# Reading an antibody interface with a bacterial DUF2283 protein

The starting design is an antibody Fv whose heavy-chain loop CDR-H3 lies against the strands of its target, a bacterial DUF2283 domain-containing protein. Other VH and VL loops reach acidic patches nearby.

Target sequence: MAMQLNKQMIQACLGLSSELTKLPITHVRADYDKEADVLYLSFRKPQNATKTIESDDDILIRTDGDEIVGLTVLNAGSR

Starting design: VH: QVQLVESGGGVVQPGRSLRLSCAASGFTFSDYRMHWVRQAPGKGLEWVAVMRSGQNNKDYVDSVKGRFTISRDNSKNTLYLQMNRLRAEDTAVYYCARLIIIYENGDTPRVILAIDVWGQGTTVTVSS VL: DIQMTQSPSSLSASVGDRVTITCRASQGISNFLGWYQQKPGKAPKRLIYAVSRLASGVPSRFSGSGSGTEFTLTISSVQPEDFVTYYCLQTYRYTLTFGGGTKVEIK

Backbone model:
Amino acid sequence: MAMQLNKQMIQACLGLSSELTKLPITHVRADYDKEADVLYLSFRKPQNATKTIESDDDILIRTDGDEIVGLTVLNAGSR
Amino acid sequence: QVQLVESGGGVVQPGRSLRLSCAASGFTFSDYRMHWVRQAPGKGLEWVAVMRSGQNNKDYVDSVKGRFTISRDNSKNTLYLQMNRLRAEDTAVYYCARLIIIYENGDTPRVILAIDVWGQGTTVTVSS
Amino acid sequence: DIQMTQSPSSLSASVGDRVTITCRASQGISNFLGWYQQKPGKAPKRLIYAVSRLASGVPSRFSGSGSGTEFTLTISSVQPEDFVTYYCLQTYRYTLTFGGGTKVEIK
């Protein structure tokens, strides 16, 4: 694996952690499909969503009853 | 049984209006993105309009913008297409179509978007 | 808008022949490609979704392949009921785009 830590990557990760700690969640998994430009976020392990709802913002909301357990962000890189 | 049934087609003169309906049954209609697709006699399929979930989530093929309006009434499980100022080139069979979202949550998640259900169509003929 | 170029527009085949239909997208569409069959006077029917996944009830002689911008529908051994019209469809954008269609005719 040739992923290198650099200052830009570290600063981006610090910004991400600042936003994540504001959310009422304790688990985050992110998967980015670069070819499709789709970002998958999961907030529970295992996710076990029972429904997927399309929102107005090109976001698919993964739910289990009233709980949001993931988000799928379409056109993620071009927002 | 998932079913889509179109109605409201007919023969009209240019410049007139028609309203198409698509009655949905067998699924939670409000959860699904819906499309209108048309096919002129002897021609291929042409996408016409999309109705997404939520407010103001509509889009149209350029040739019908300003003349056609897509809408839905979730309490009646019905999709509509209001067609104003009809032209001869609007002559077609009009299909209602459902888009399904499939989420695969394996080692790497993947979302799939596909039209999975079509109605039988309703025919609109615009002629003098 | 994403343009879908489907070829050929028509072809002739005998029962048992291998038939190949191609669609090319004007930009990458990832796995957002489906294939539909349409019999005369009928609504389209889904054959394949996500490039290569067979829809329920579709015979295994149908297969799909491709990636990026180039996609192929193959009928490994054409049967009498297969002499109808086929369309590809991209679902990458809200503004859907169909290929121009391919009519498969009996030789």

Every structure and binding effect described here is computed, not measured. Numbering runs sequentially along each chain, and antibody residues are marked VH or VL.

At the outset, VH Ile101, Tyr103, Pro109 and Val111 rest on a target surface that includes Tyr40 and Leu60. VH Arg33 and Arg52 form salt bridges with target Glu54, and the latter also reaches target Asp58. VL Ser30 and Tyr92 sit beside target Ala36.

## CDR-L3 and the loop beside it

What happens when VL tyrosine 92 changes to leucine? The variant comes out ahead in the prediction and becomes the best design so far. Leucine keeps the packing against target Ala36 but gives up a hydrogen bond to its backbone. Elsewhere, VH Tyr103 and Thr108 gain hydrogen bonds to target Thr72 and Arg29, while several contacts disappear, including the bridge from VH Arg52 to target Glu54. The smaller side chain may let CDR-H3 settle differently, though the local contacts do not explain the gain.

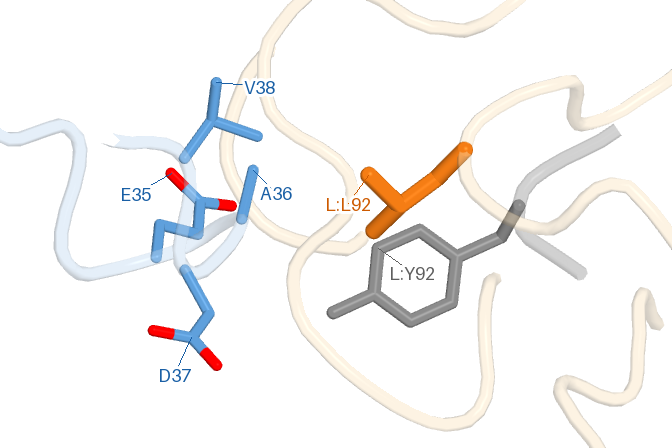
VL tyrosine 92 to leucine near target Glu35, Ala36 and Val38, with the old side chain gray, the new one orange and target residues blue. Only one of the repeated predictions is pictured each time, with dashes for its possible hydrogen bonds; the text follows the consensus of the predictions, so the two can differ.

## CDR-H3 on the strands

With that leucine in place, how does the design respond to VH tyrosine 103 to phenylalanine plus VH threonine 108 to isoleucine? It scores level with the best design so far, which stays. Phenylalanine loses the hydrogen bond to target Thr72 but packs against it and Leu60. Isoleucine gives up bonds to target Arg29 and Asp31 and lies against Arg29, Ala30 and Tyr40. Added packing and new salt bridges elsewhere may offset the lost bonds.

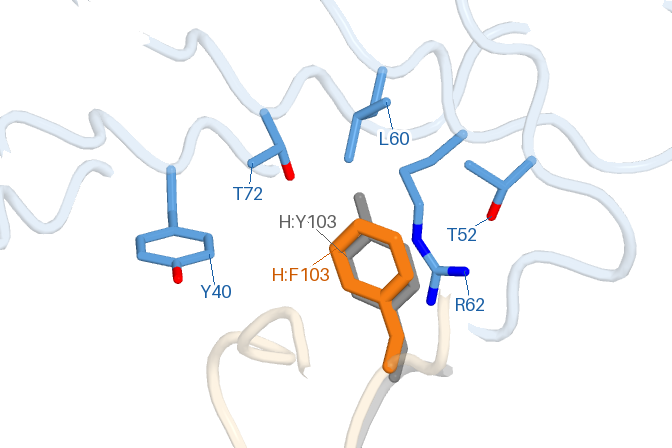
VH tyrosine 103 to phenylalanine among target Tyr40, Thr52, Leu60, Arg62 and Thr72.

What about VH aspartate 107 to tyrosine? The modelled interface is about as good as before. Aspartate only grazes target Arg29 and Ser42, whereas tyrosine hydrogen-bonds to Arg29 and packs against it and Lys45. Giving up a negative charge near these basic residues may cancel the benefit.

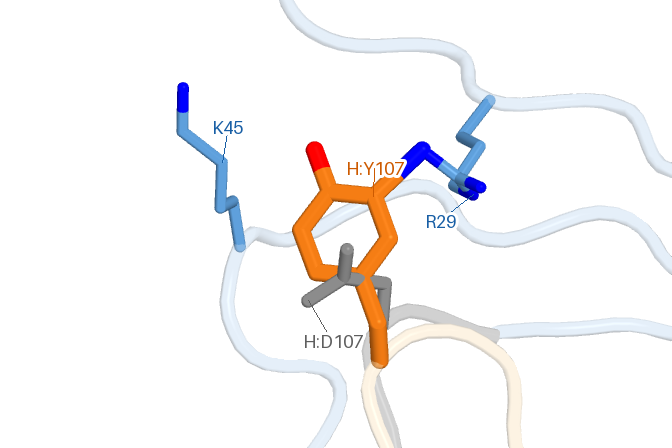
VH aspartate 107 to tyrosine beside target Arg29 and Lys45.

## CDR-L1 and its acidic neighbours

What follows from VL serine 30 to isoleucine? This is predicted to weaken binding sharply, and the model can no longer place the antibody with confidence. Serine hydrogen-bonds to target Asp33 and, through a backbone bond, to Glu35. A bulky, branched hydrocarbon has no hydroxyl for the aspartate and probably crowds this polar spot, but without a reliable structure that remains an inference.

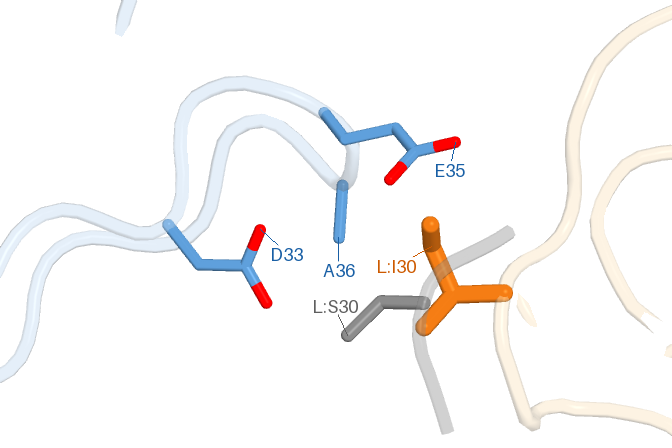
VL serine 30 to isoleucine near target Asp33, Glu35 and Ala36.

## Across the VH loops

Does VH threonine 108 to asparagine make a difference? The prediction hardly moves. Threonine hydrogen-bonds to target Arg29 and Asp31; asparagine bonds to Asp31 and Ser42 while resting against Arg29. One polar arrangement seems to stand in for another.

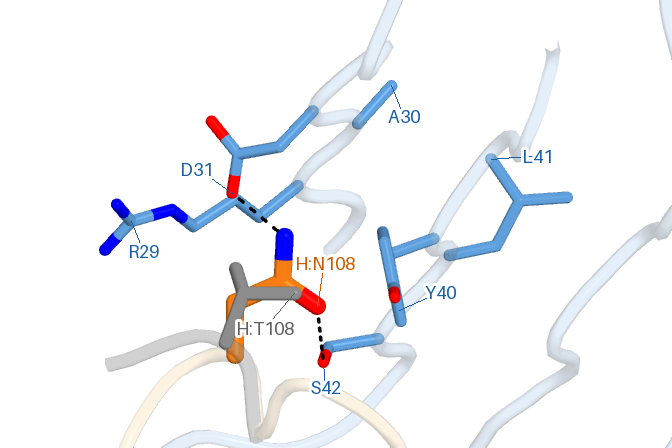
VH threonine 108 to asparagine near target Arg29, Asp31, Tyr40 and Ser42.

How does VH glycine 54 to alanine fare together with VH tyrosine 103 to phenylalanine? The pair scores alongside the best design so far. Glycine scarcely reaches target Asp56, while alanine packs against it and Ser55. Phenylalanine again exchanges its bond to target Thr72 for packing, with no net advantage for the variant.

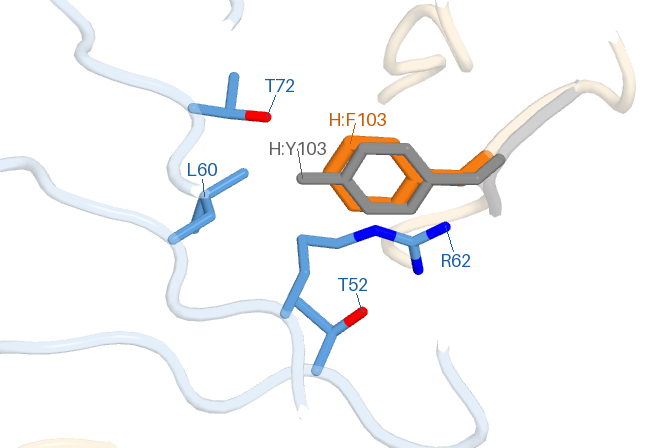
VH tyrosine 103 to phenylalanine beside target Thr52, Leu60, Arg62 and Thr72.

What does VH arginine 33 to glutamate do? The variant falls far behind in the prediction. A salt bridge with target Glu54 gives way to two negative charges close together, and their repulsion is the likely cause. VH Arg52 picks up a bridge to the same glutamate without rescuing the design, and VL loses backbone bonds to target Glu35.

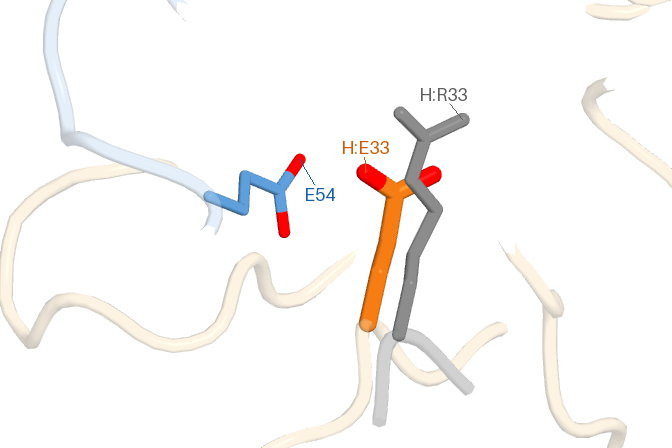
VH arginine 33 to glutamate facing target Glu54.

And VH isoleucine 102 to serine with VH leucine 113 to phenylalanine? The modelled interface improves, making this the best design so far, and both substitutions are carried forward. Neither original residue holds a steady target contact, nor does the serine. Phenylalanine, however, reaches target Leu60 and Leu74, nonpolar partners well suited to an aromatic ring. VH Ile101 and Val111 also gain packing, on target Glu54 and Thr72 respectively. The ring is a plausible source of the gain, but no variant separates the two substitutions.

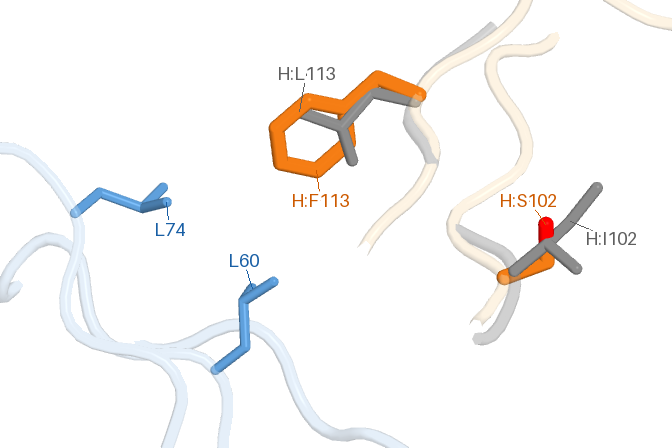
VH leucine 113 to phenylalanine and VH isoleucine 102 to serine, shown with target Leu60 and Leu74.

## CDR-H2 and CDR-H3

On this new background, what comes of VH asparagine 57 to lysine and VH tyrosine 103 to phenylalanine? Predicted binding is essentially unchanged. Lysine lies against target Asp56, where asparagine had no lasting contact, but forms no salt bridge despite the opposite charges. Phenylalanine makes its familiar exchange at target Thr72, and VL Tyr94 loses its packing on target Leu74.

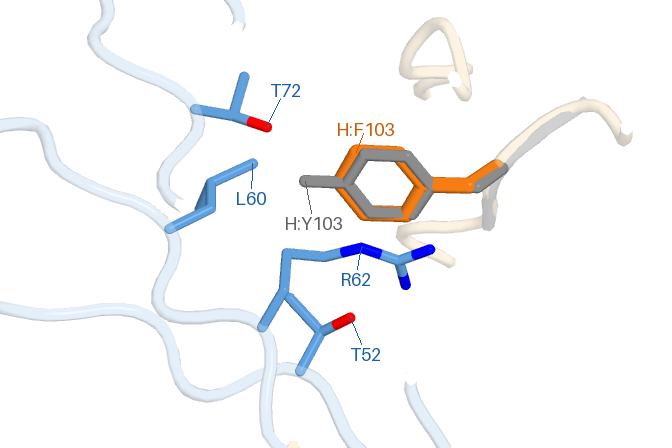
VH tyrosine 103 to phenylalanine against target Thr52, Leu60, Arg62 and Thr72.

Where does VH glycine 54 to alanine, paired with VH alanine 114 to serine, leave the design? It comes out even in the prediction. VH position 54 only brushes target Asp56 with either residue, and VH position 114 has no steady target contact before or after.

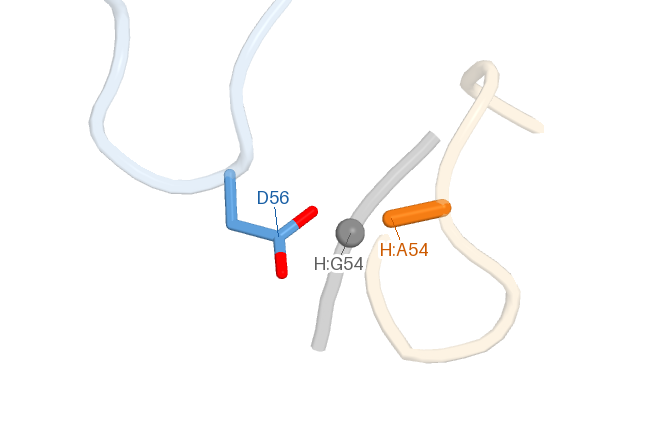
VH glycine 54 to alanine near target Asp56.

How does VH threonine 108 to isoleucine behave alone? It scores about the same as the best design so far. The hydrogen bonds to target Arg29 and Asp31 go, and packing spreads from Asp31 and Tyr40 to include Arg29, Ala30 and Ser42. Broader contact apparently compensates for the missing hydroxyl.

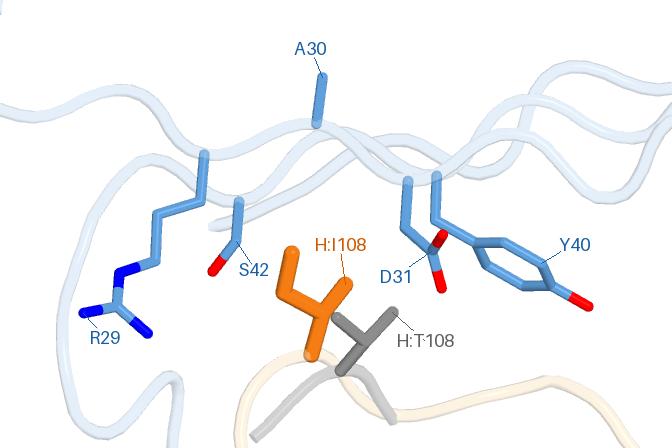
VH threonine 108 to isoleucine among target Arg29, Ala30, Asp31, Tyr40 and Ser42.

What if VH glycine 54 to alanine and VH tyrosine 103 to phenylalanine are repeated on this background? The modelled interface holds steady. Alanine stays at the fringe of target Asp56. Phenylalanine keeps the ring's contacts with target Thr52 and Arg62 and adds packing on Leu60 and Thr72, suggesting that the tyrosine hydroxyl is dispensable.

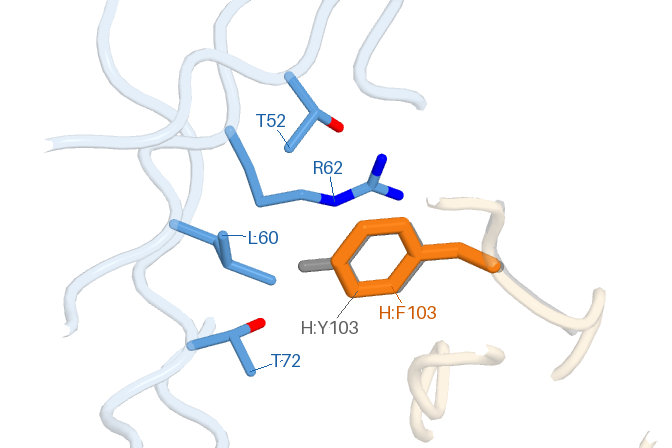
VH tyrosine 103 to phenylalanine, with target Thr52, Leu60, Arg62 and Thr72.

What is the effect of VH serine 53 to glycine with VH threonine 108 to isoleucine? No real shift in binding is predicted. Glycine drops serine's hydrogen bond to the backbone of target Glu54, and isoleucine again replaces bonds with packing. A new salt bridge between VH Arg110 and target Asp31 may make up part of the loss.

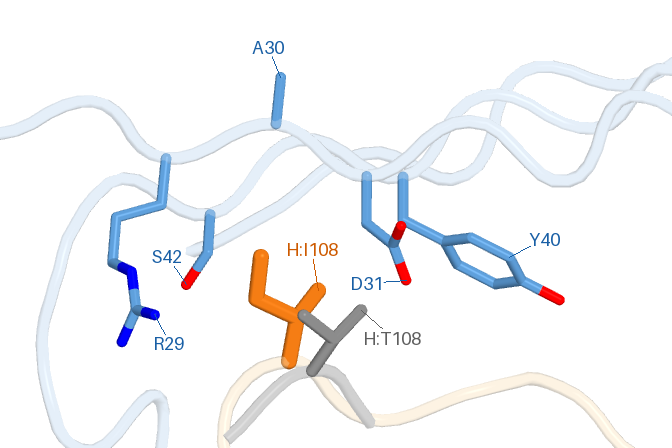
VH threonine 108 to isoleucine beside target Arg29, Asp31 and Tyr40.

And when VH serine 53 to glycine accompanies VH tyrosine 103 to phenylalanine? The prediction is again roughly a tie. Hydrogen bonds to the target's Glu54 backbone and to its Thr72 both vanish, while the ring packs more widely. Neither bond appears essential.

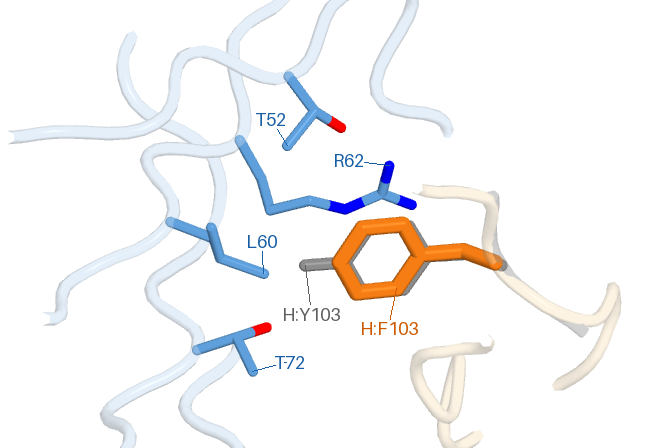
VH tyrosine 103 to phenylalanine near target Thr52, Leu60, Arg62 and Thr72.

## CDR-L3, CDR-H1 and CDR-H2

How do VL leucine 92 to asparagine and VL tyrosine 94 to asparagine work together? They score on a par with the best design so far, which is retained. VL Asn92 restores a hydrogen bond to the backbone of target Ala36. VL Asn94 gives up tyrosine's contacts with target Asp58 and Leu74 and bonds to target Asn75 instead. Gains and losses may balance, but their separate effects are unknown.

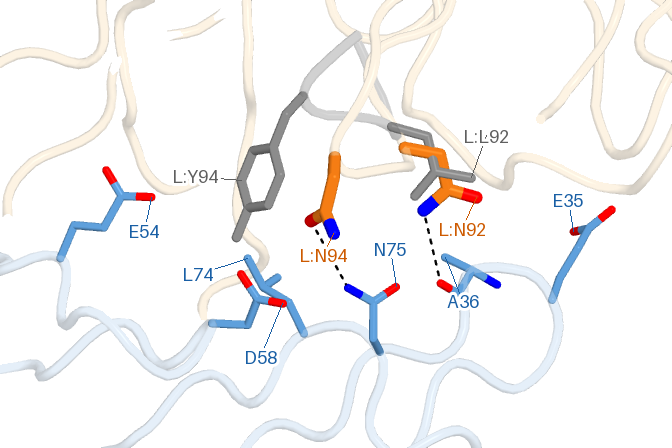
VL leucine 92 and tyrosine 94, each changed to asparagine, near target Ala36, Asp58, Leu74 and Asn75.

Does VH aspartate 31 to glutamate alter anything? The modelled interface neither improves nor deteriorates appreciably. The starting salt bridge to target Lys51 has by now faded to a glancing contact, and the longer acid does not recover it.

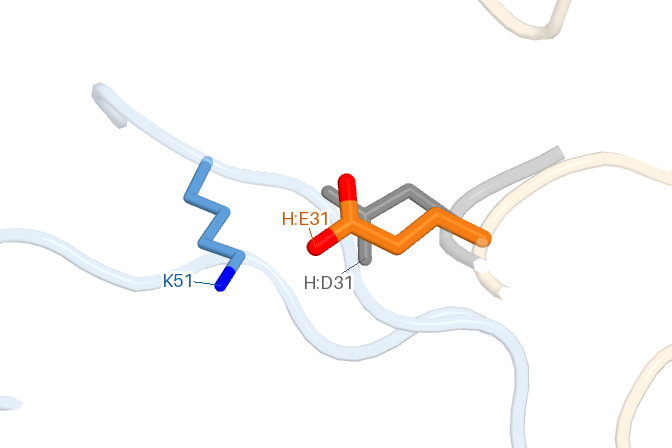
VH aspartate 31 to glutamate near target Lys51.

What does VH glycine 54 to alanine do by itself? Predicted binding stays about where it was. Both residues merely skim target Asp56, so the added methyl group seems to find little to hold.

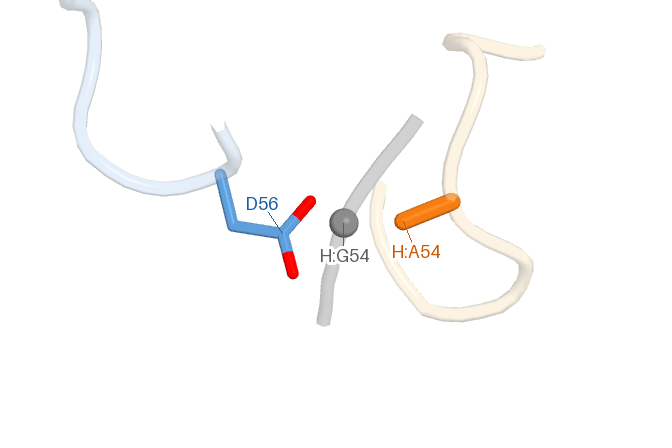
VH glycine 54 to alanine beside target Asp56.

## The whole interface

The best design overall combines VL tyrosine 92 to leucine, VH isoleucine 102 to serine and VH leucine 113 to phenylalanine. It scores far above the start, with a confidently predicted interface.

Final design: VH: QVQLVESGGGVVQPGRSLRLSCAASGFTFSDYRMHWVRQAPGKGLEWVAVMRSGQNNKDYVDSVKGRFTISRDNSKNTLYLQMNRLRAEDTAVYYCARLIISYENGDTPRVIFAIDVWGQGTTVTVSS VL: DIQMTQSPSSLSASVGDRVTITCRASQGISNFLGWYQQKPGKAPKRLIYAVSRLASGVPSRFSGSGSGTEFTLTISSVQPEDFVTYYCLQTLRYTLTFGGGTKVEIK

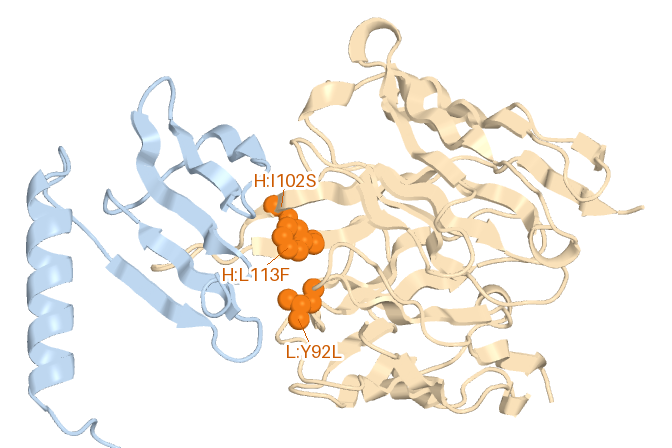
The final complex, with the target pale blue, the antibody pale orange and side chains that differ from the start shown as orange spheres.

The predictions favor a nonpolar CDR-H3 core flanked by well-matched polar groups. In that core, VH Ile101 covers target Leu60, VH Val111 meets target Tyr40, and VH Phe113, introduced alongside VH Ser102, reaches target Leu60 and Leu74. Either tyrosine or phenylalanine serves at VH 103, and leucine is preferred to tyrosine at VL 92. VH 54, 107 and 108 accept the alternatives tried, but extra contacts there bring no predicted gain.

On the flanks, the predictions favor a positive side chain at VH 33 facing target Glu54, with VH Arg52 alongside, and a small hydrogen-bonding one at VL 30 facing target Asp33. They argue most strongly against an acid at VH 33 or a bulky hydrophobic residue at VL 30.